User: The target is hydrogenase assembly protein HupF.

Target sequence: MCLGIPGRIVEIVDDSFDIAKVEVSGVKRNVSITLVRAEGIAPGDWVLVHVGFAMSKINEQEAMETQKALKLMGDPYTDELAMFHKSQIE

Starting minibinder: SKLDRHAEQELSDFREFMEKYAGDREMQRLALYVFRKFLRNAEKSSVSERNKQALRDALRYYEDRFNAQ

In silico complex, binder last:
């Protein structure tokens, strides 16, 4: 869905291929950071993730606000979370 | 490209969301904010010009409708 799901950067897995490991609700997956490269990405930063891509860098308050809105939507949130859990990027 | 496919999916999702949440100003404001940030990043990326233009047109269309309320 268009909002994406908030996740926190745990580490930069492969800087040359724009891959970072992102954590959402205790689950960690590799995500492409190609789109957010120009914003500067470091461990501890928050991003919005959709279909294996970090769409934008956000701050902690934006992450909390987005999470609150996602929980109100129900099924779209569950679907996005499931897609994140199934994503694999090498 | 994978990036173009992602941009197309995000555009489709954005349109669907804005229509579904017509009348919910808080949800639409958030979606517009998120989509604007996405577009700024897409502009700086290797997303095709065709897709960049489609993203720009969609943002303008829905911002105008949101602001007219």
């Amino acid at each position: 869905m268009c909002l994406g799901i908030p996740g926190r950067i745990v580490e930069i897995v492969d800087d040359s291929f724009d891959i970072a490991k992102v954590e959402v609700s205790g689950v960690k997956r590799n995500v492409s950071i190609t789109l957010v490269r120009a914003e500067g990405i470091a461990p501890g930063d928050w991003v919005l993730v959709h279909v294996g891509f970090a769409m934008s860098k956000i701050n902690e308050q934006e992450a909390m606000e987005t999470q609150k809105a996602l929980k109100l939507m129900g099924d779209p949130y569950t679907d996005e979370l499931a897609m994140f859990h199934k994503s694999q990027i090498e | 490209s994978k990036l173009d496919r992602h941009a197309e999916q995000e555009l489709s999702d954005f349109r669907e969301f804005m229509e579904k949440y017509a009348g919910d100003r808080e949800m639409q404001r958030l979606a517009l904010y998120v989509f604007r940030k996405f577009l700024r990043n897409a502009e700086k990326s290797s997303v095709s010009e065709r897709n960049k233009q489609a993203l720009r047109d969609a943002l303008r269309y829905y911002e105008d409708r949101f602001n007219a309320q």

All structures and binding outcomes here are computed predictions, not measurements.

Estimate whether the binder swap N41A improves, impairs, or maintains binding.

Advisor: Likely impairs, severely. N41, in the binder's second helix, rests against target L35 and hydrogen-bonds to target E39 and the M55 backbone. Alanine's side chain can make neither bond, and the variant has no reliable predicted placement.

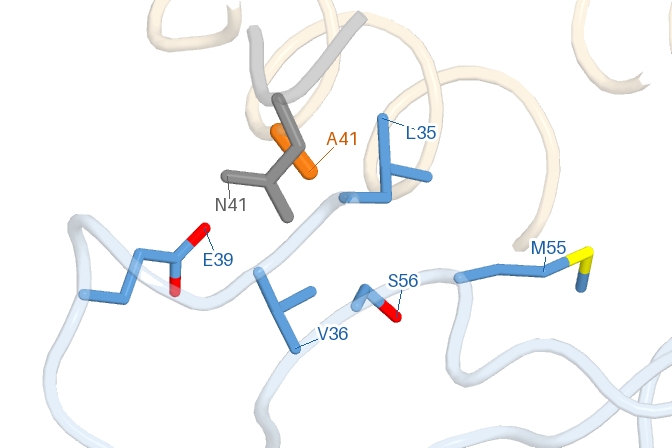
N41A beside target L35, V36, E39, M55 and S56, with the old side chain gray, the new one orange and target residues blue. Here and below, any dashes link polar atoms that lie close in one sampled model; some don't hold up in repeat predictions, and the text doesn't count them.

User: Is binding impaired by N41I?

Advisor: Yes, heavily, in the prediction. Again no dependable complex emerges. Isoleucine offers more bulk than alanine, but apparently that cannot replace the amide's hydrogen bonds.

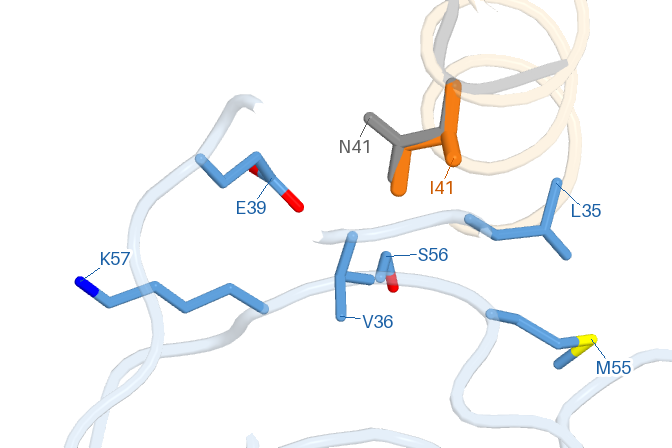
N41I laid onto the earlier design's pose, with target L35, V36, E39, M55, S56 and K57.

User: Is the A42L variant going to bind the target worse?

Advisor: No, about equally, as modelled. In the second helix, alanine grazes target L35 and leucine settles against it, without evident benefit. The starting design remains the reference, the best so far, on which each variant is built.

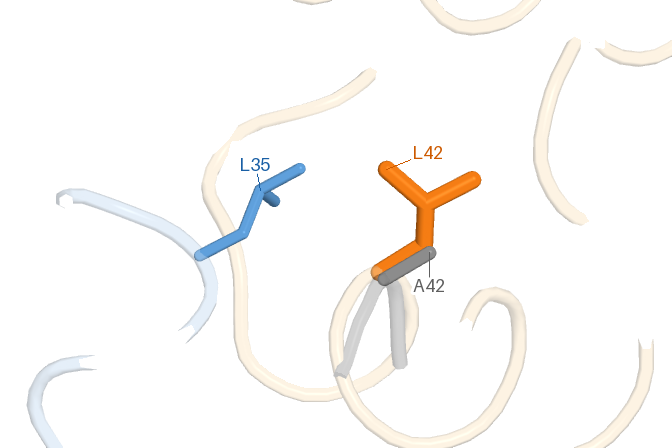
A42L beside target L35.

User: True or false: relative to the reference, Y21W would favor binding.

Advisor: False; predicted binding is essentially unaffected, so Y21 stays. Either ring reaches from the first helix to target M73, and the larger one finds no new partner.

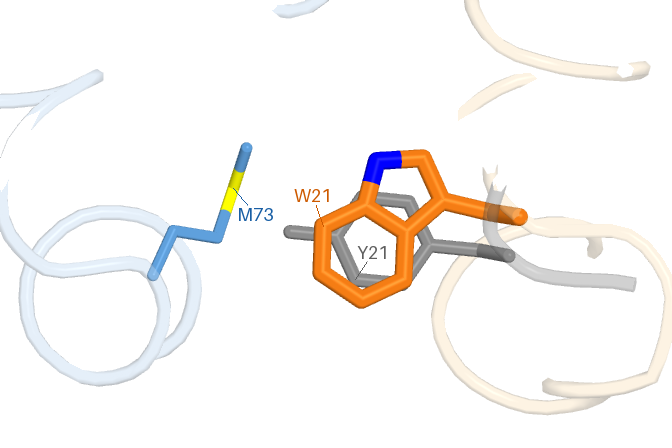
Y21W beside target M73.

User: Estimate whether Y33R improves, impairs, or maintains binding.

Advisor: Likely improves, by the prediction. Tyrosine in the second helix touches and hydrogen-bonds to target E62, whereas arginine forms a salt bridge with target E65. A positive charge plausibly suits this acidic target helix. Y33R joins the reference.

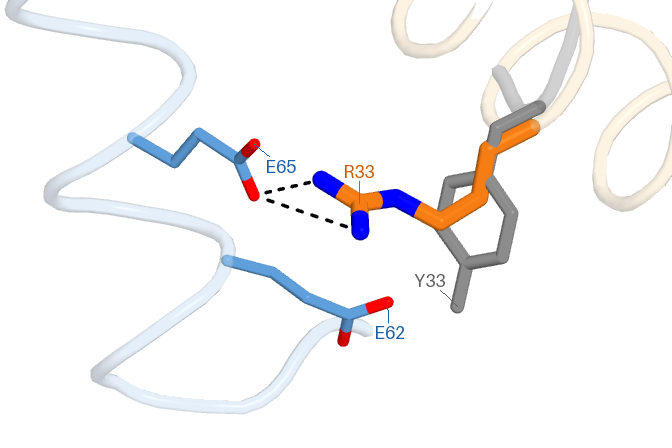
Y33R with target E62 and E65.

User: Is binding impaired by D13E?

Advisor: Not at all; it's predicted to be enhanced. Both acids, on the first helix, touch target M1 and C2 and hydrogen-bond to target H50. Glutamate also lies against H50, and its backbone partner is target C2 instead of M1. The extra carbon may give a better reach. The reference is now Y33R/D13E.

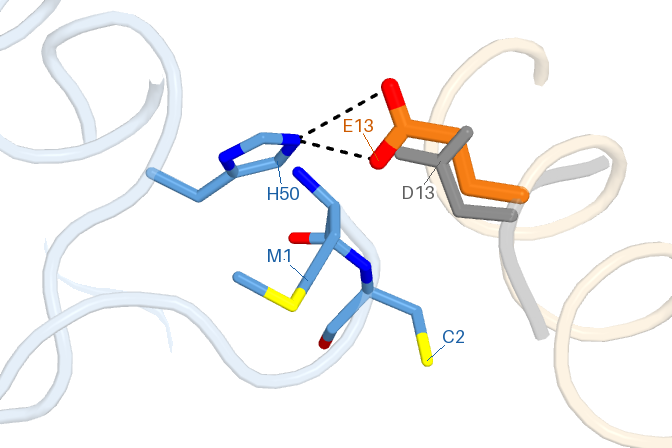
D13E with target M1, C2 and H50.

User: Is the F14D variant going to bind worse?

Advisor: Yes, worse, as computed. F14 in the first helix only brushes target C2, and aspartate keeps no lasting contact. Binder E13 stops nestling against C2, though binder R33 gains a salt bridge to target E62. The ring may help support the binder's own fold.

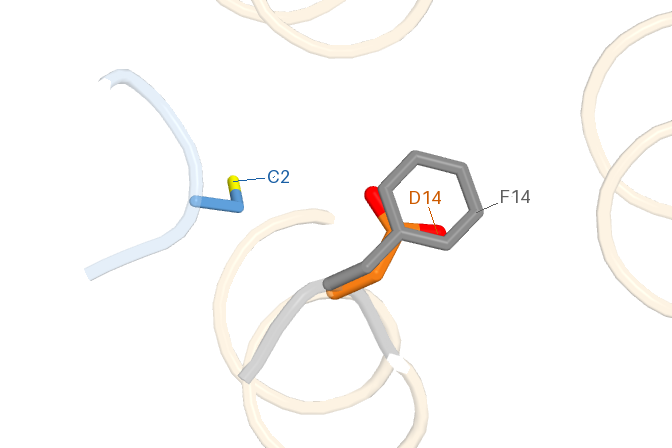
F14D beside target C2.

User: True or false: K2P would favor binding.

Advisor: False; expected binding hardly moves, and the swap is dropped. At the start of the first helix, either residue only skims target F53.

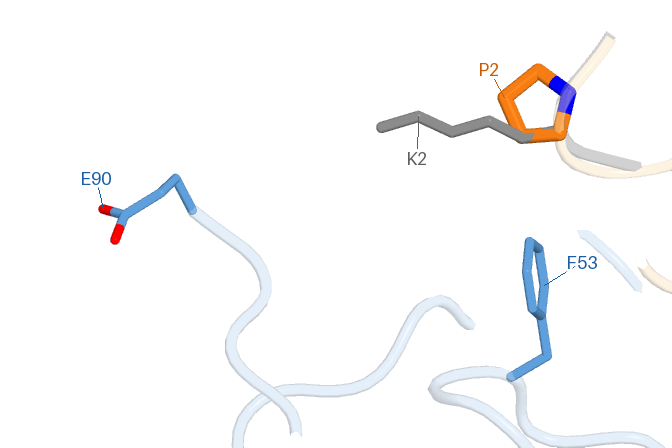
K2P with target F53 and E90.

User: Estimate whether N41L improves, impairs, or maintains binding.

Advisor: Likely impairs, by a wide predicted margin. The binder cannot be placed with any certainty. Leucine approximates asparagine's shape, which strengthens the inference that the hydrogen bonds to target E39 and M55 are what matter.

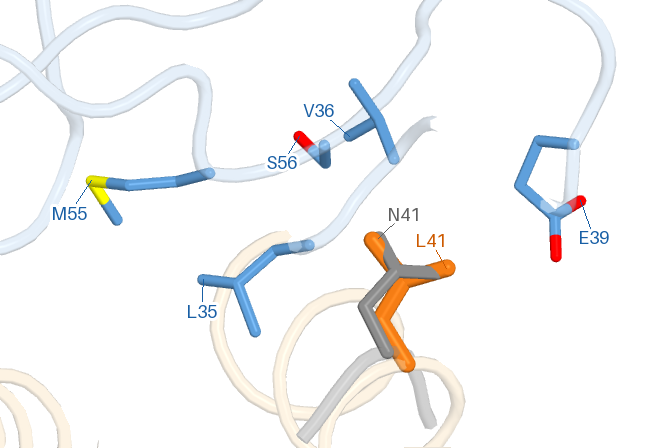
N41L with target L35, V36, E39, M55 and S56.

User: Is binding impaired by F14W?

Advisor: Yes, it's predicted to be. Tryptophan meets target C2 more fully than phenylalanine does, but binder E13 loses its bond to the C2 backbone and sits near the like-charged target E80. The larger ring seems to unsettle its neighbor.

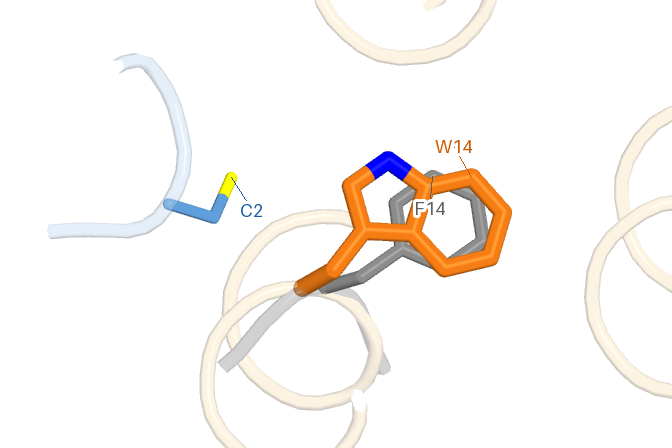
F14W beside target C2.

User: Is the E26D variant going to bind worse?

Advisor: No, about equally, in the prediction. Neither acid at this second-helix position consistently reaches the target, and the reference keeps E26.

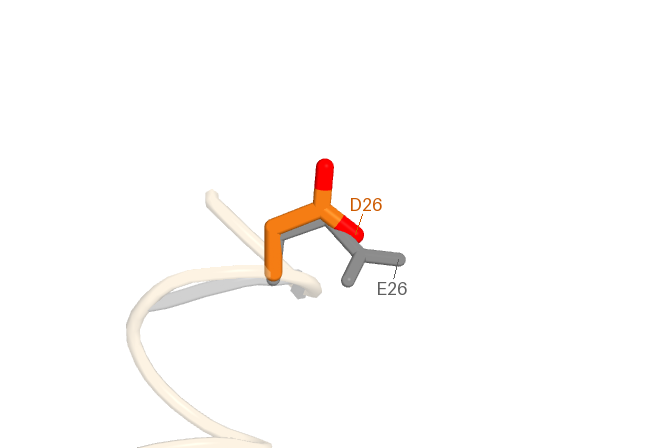
E26D, with no target residue near enough to draw.

User: True or false: relative to the reference, E13I would favor binding.

Advisor: False; it would strongly disfavor modelled binding. Isoleucine still touches target M1, C2 and H50 but loses both of glutamate's hydrogen bonds. Binder E10 shifts from target C2 to bond with H50, which apparently cannot compensate.

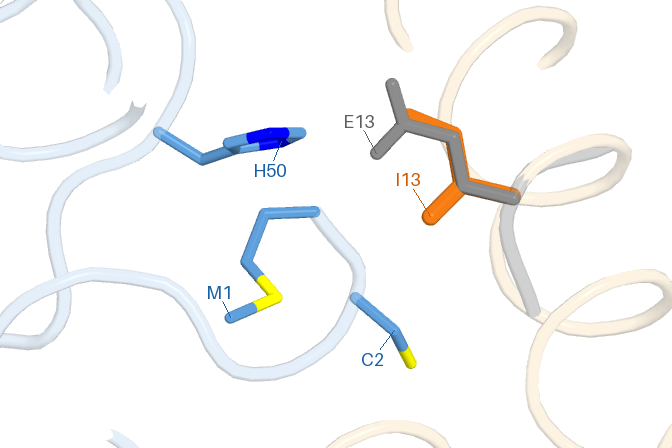
E13I with target M1, C2 and H50.

User: Estimate whether S45K improves, impairs, or maintains binding.

Advisor: Likely impairs, as computed. This loop serine hardly reaches target L35, while lysine contacts target T34 and L35 and hydrogen-bonds to the T34 backbone. Binder L30 does part from target L3, but the contacts don't clearly explain the decline.

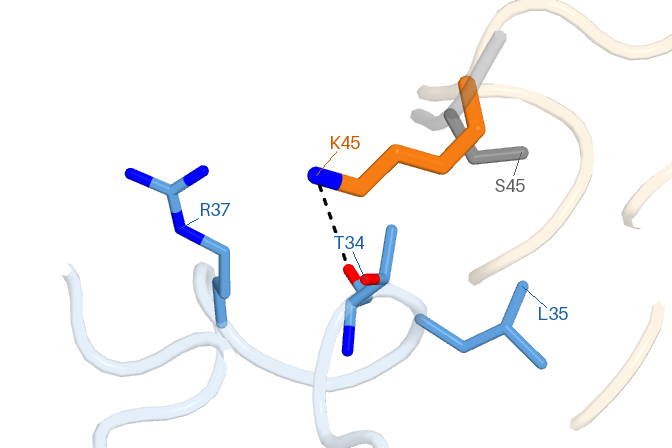
S45K with target T34, L35 and R37.

User: Is binding impaired by F14K?

Advisor: Yes, predicted binding weakens. Lysine makes fuller contact with target C2, but the first helix's contacts reshuffle, and binder E13 loses its bond to the C2 backbone. Aspartate, tryptophan and lysine each disturb how E13 meets C2, suggesting that F14 helps position it.

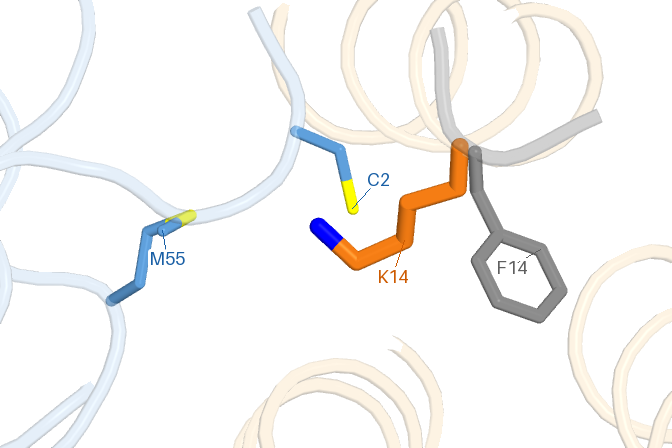
F14K with target C2 and M55.

User: Is the F38V variant going to bind worse?

Advisor: Yes, it's expected to. F38 in the second helix spans target L35 and M55, while valine reaches only M55. Binder K37 also loses its bond to the target's K57 backbone. Despite gains elsewhere, valine seems too small for this hydrophobic patch.

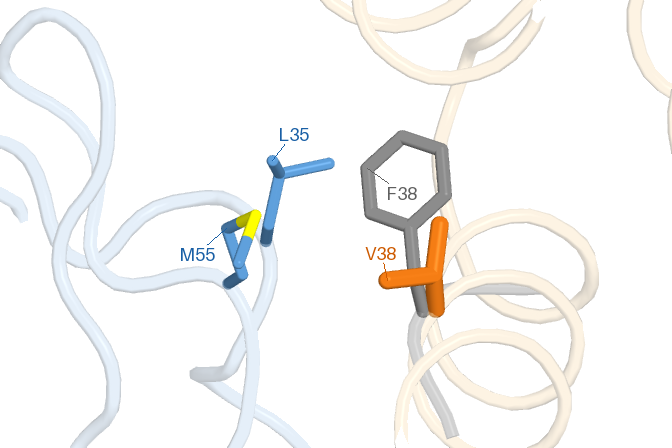
F38V with target L35 and M55.

User: True or false: F17M would favor binding.

Advisor: False; it's predicted to disfavor binding. Both side chains reach from the first helix to target C2, L3 and M73, so the contacts leave this unexplained. A rigid ring may fill the space better than a flexible chain.

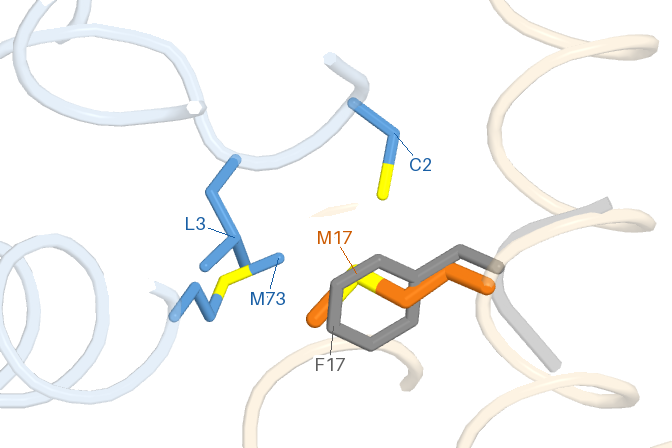
F17M with target C2, L3 and M73.

User: Estimate whether F38Y improves, impairs, or maintains binding.

Advisor: Likely improves, as modelled. Tyrosine keeps the ring against target L35 and M55. Meanwhile, binder H6 gains hydrogen bonds to the side chain and backbone of target H50, and binder Q9 comes into contact with H50, so the benefit may be indirect. F38Y joins the reference.

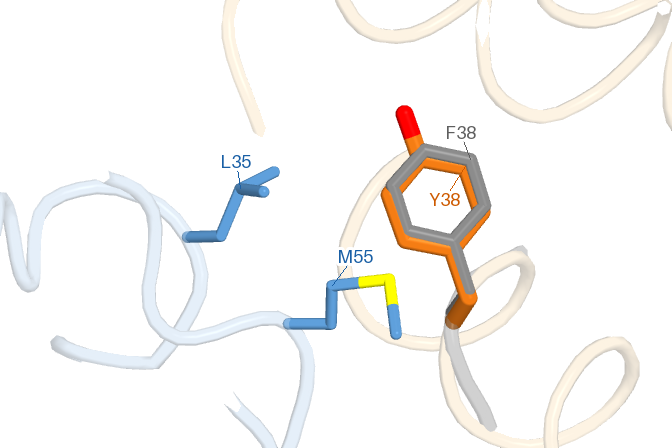
F38Y with target L35 and M55.

User: Is binding impaired by E13K?

Advisor: Yes, predicted binding falls sharply. Lysine still touches target M1 and C2 and bonds to target H50, but the C2 backbone bond disappears, as does binder H6's bond to the H50 side chain. Lysine cannot accept a hydrogen bond as glutamate does, and its positive charge may be unwelcome beside the target's amino terminus.

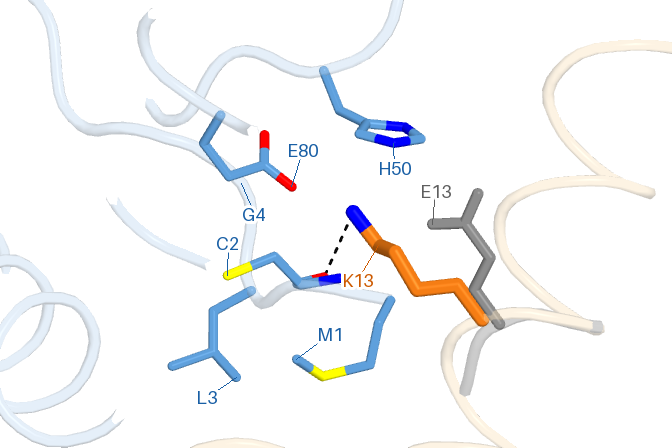
E13K with target M1, C2, L3, G4, H50 and E80.

User: Which design is best overall?

Advisor: D13E/Y33R/F38Y, which is predicted to bind far better than the start, with a confidently modelled interface.

Final sequence: SKLDRHAEQELSEFREFMEKYAGDREMQRLALRVFRKYLRNAEKSSVSERNKQALRDALRYYEDRFNAQ

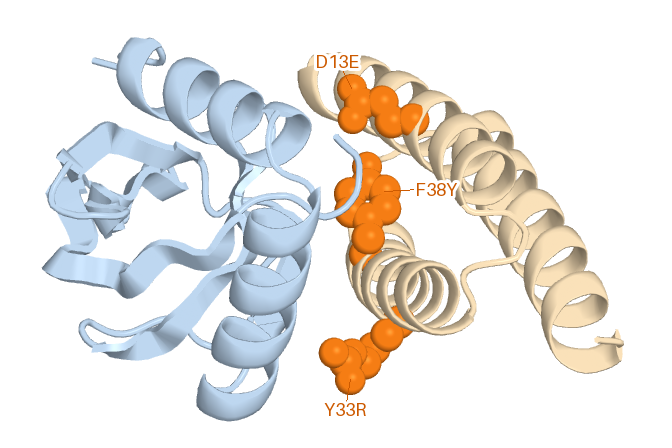
The whole final complex, with the target pale blue, the binder pale orange and the D13E/Y33R/F38Y side chains as orange spheres.

User: What does this target want from a binder?

Advisor: The predictions favor two polar anchors on the binder. One is asparagine at 41, hydrogen-bonding to target E39 and the M55 backbone. The other is an acid at 13, preferably glutamate, bonding to target H50 and the C2 backbone.

They also favor aromatic rings on the hydrophobic patches: binder F17 against target C2, L3 and M73, and binder Y38 across target L35 and M55. Binder F14 fares better than its tested replacements despite scant contact. Positive side chains suit the target's acidic helix, with binder R33 pairing with target E65 and binder K37, itself untested, with target E62.

The predictions argue most strongly against nonpolar replacements for either anchor and charge reversal at 13. They also discourage removing the rings at 17 or 38 and placing lysine at 45. The swaps tried at binder positions 2, 21, 26 and 42 change little, and added contact alone does not ensure better predicted binding.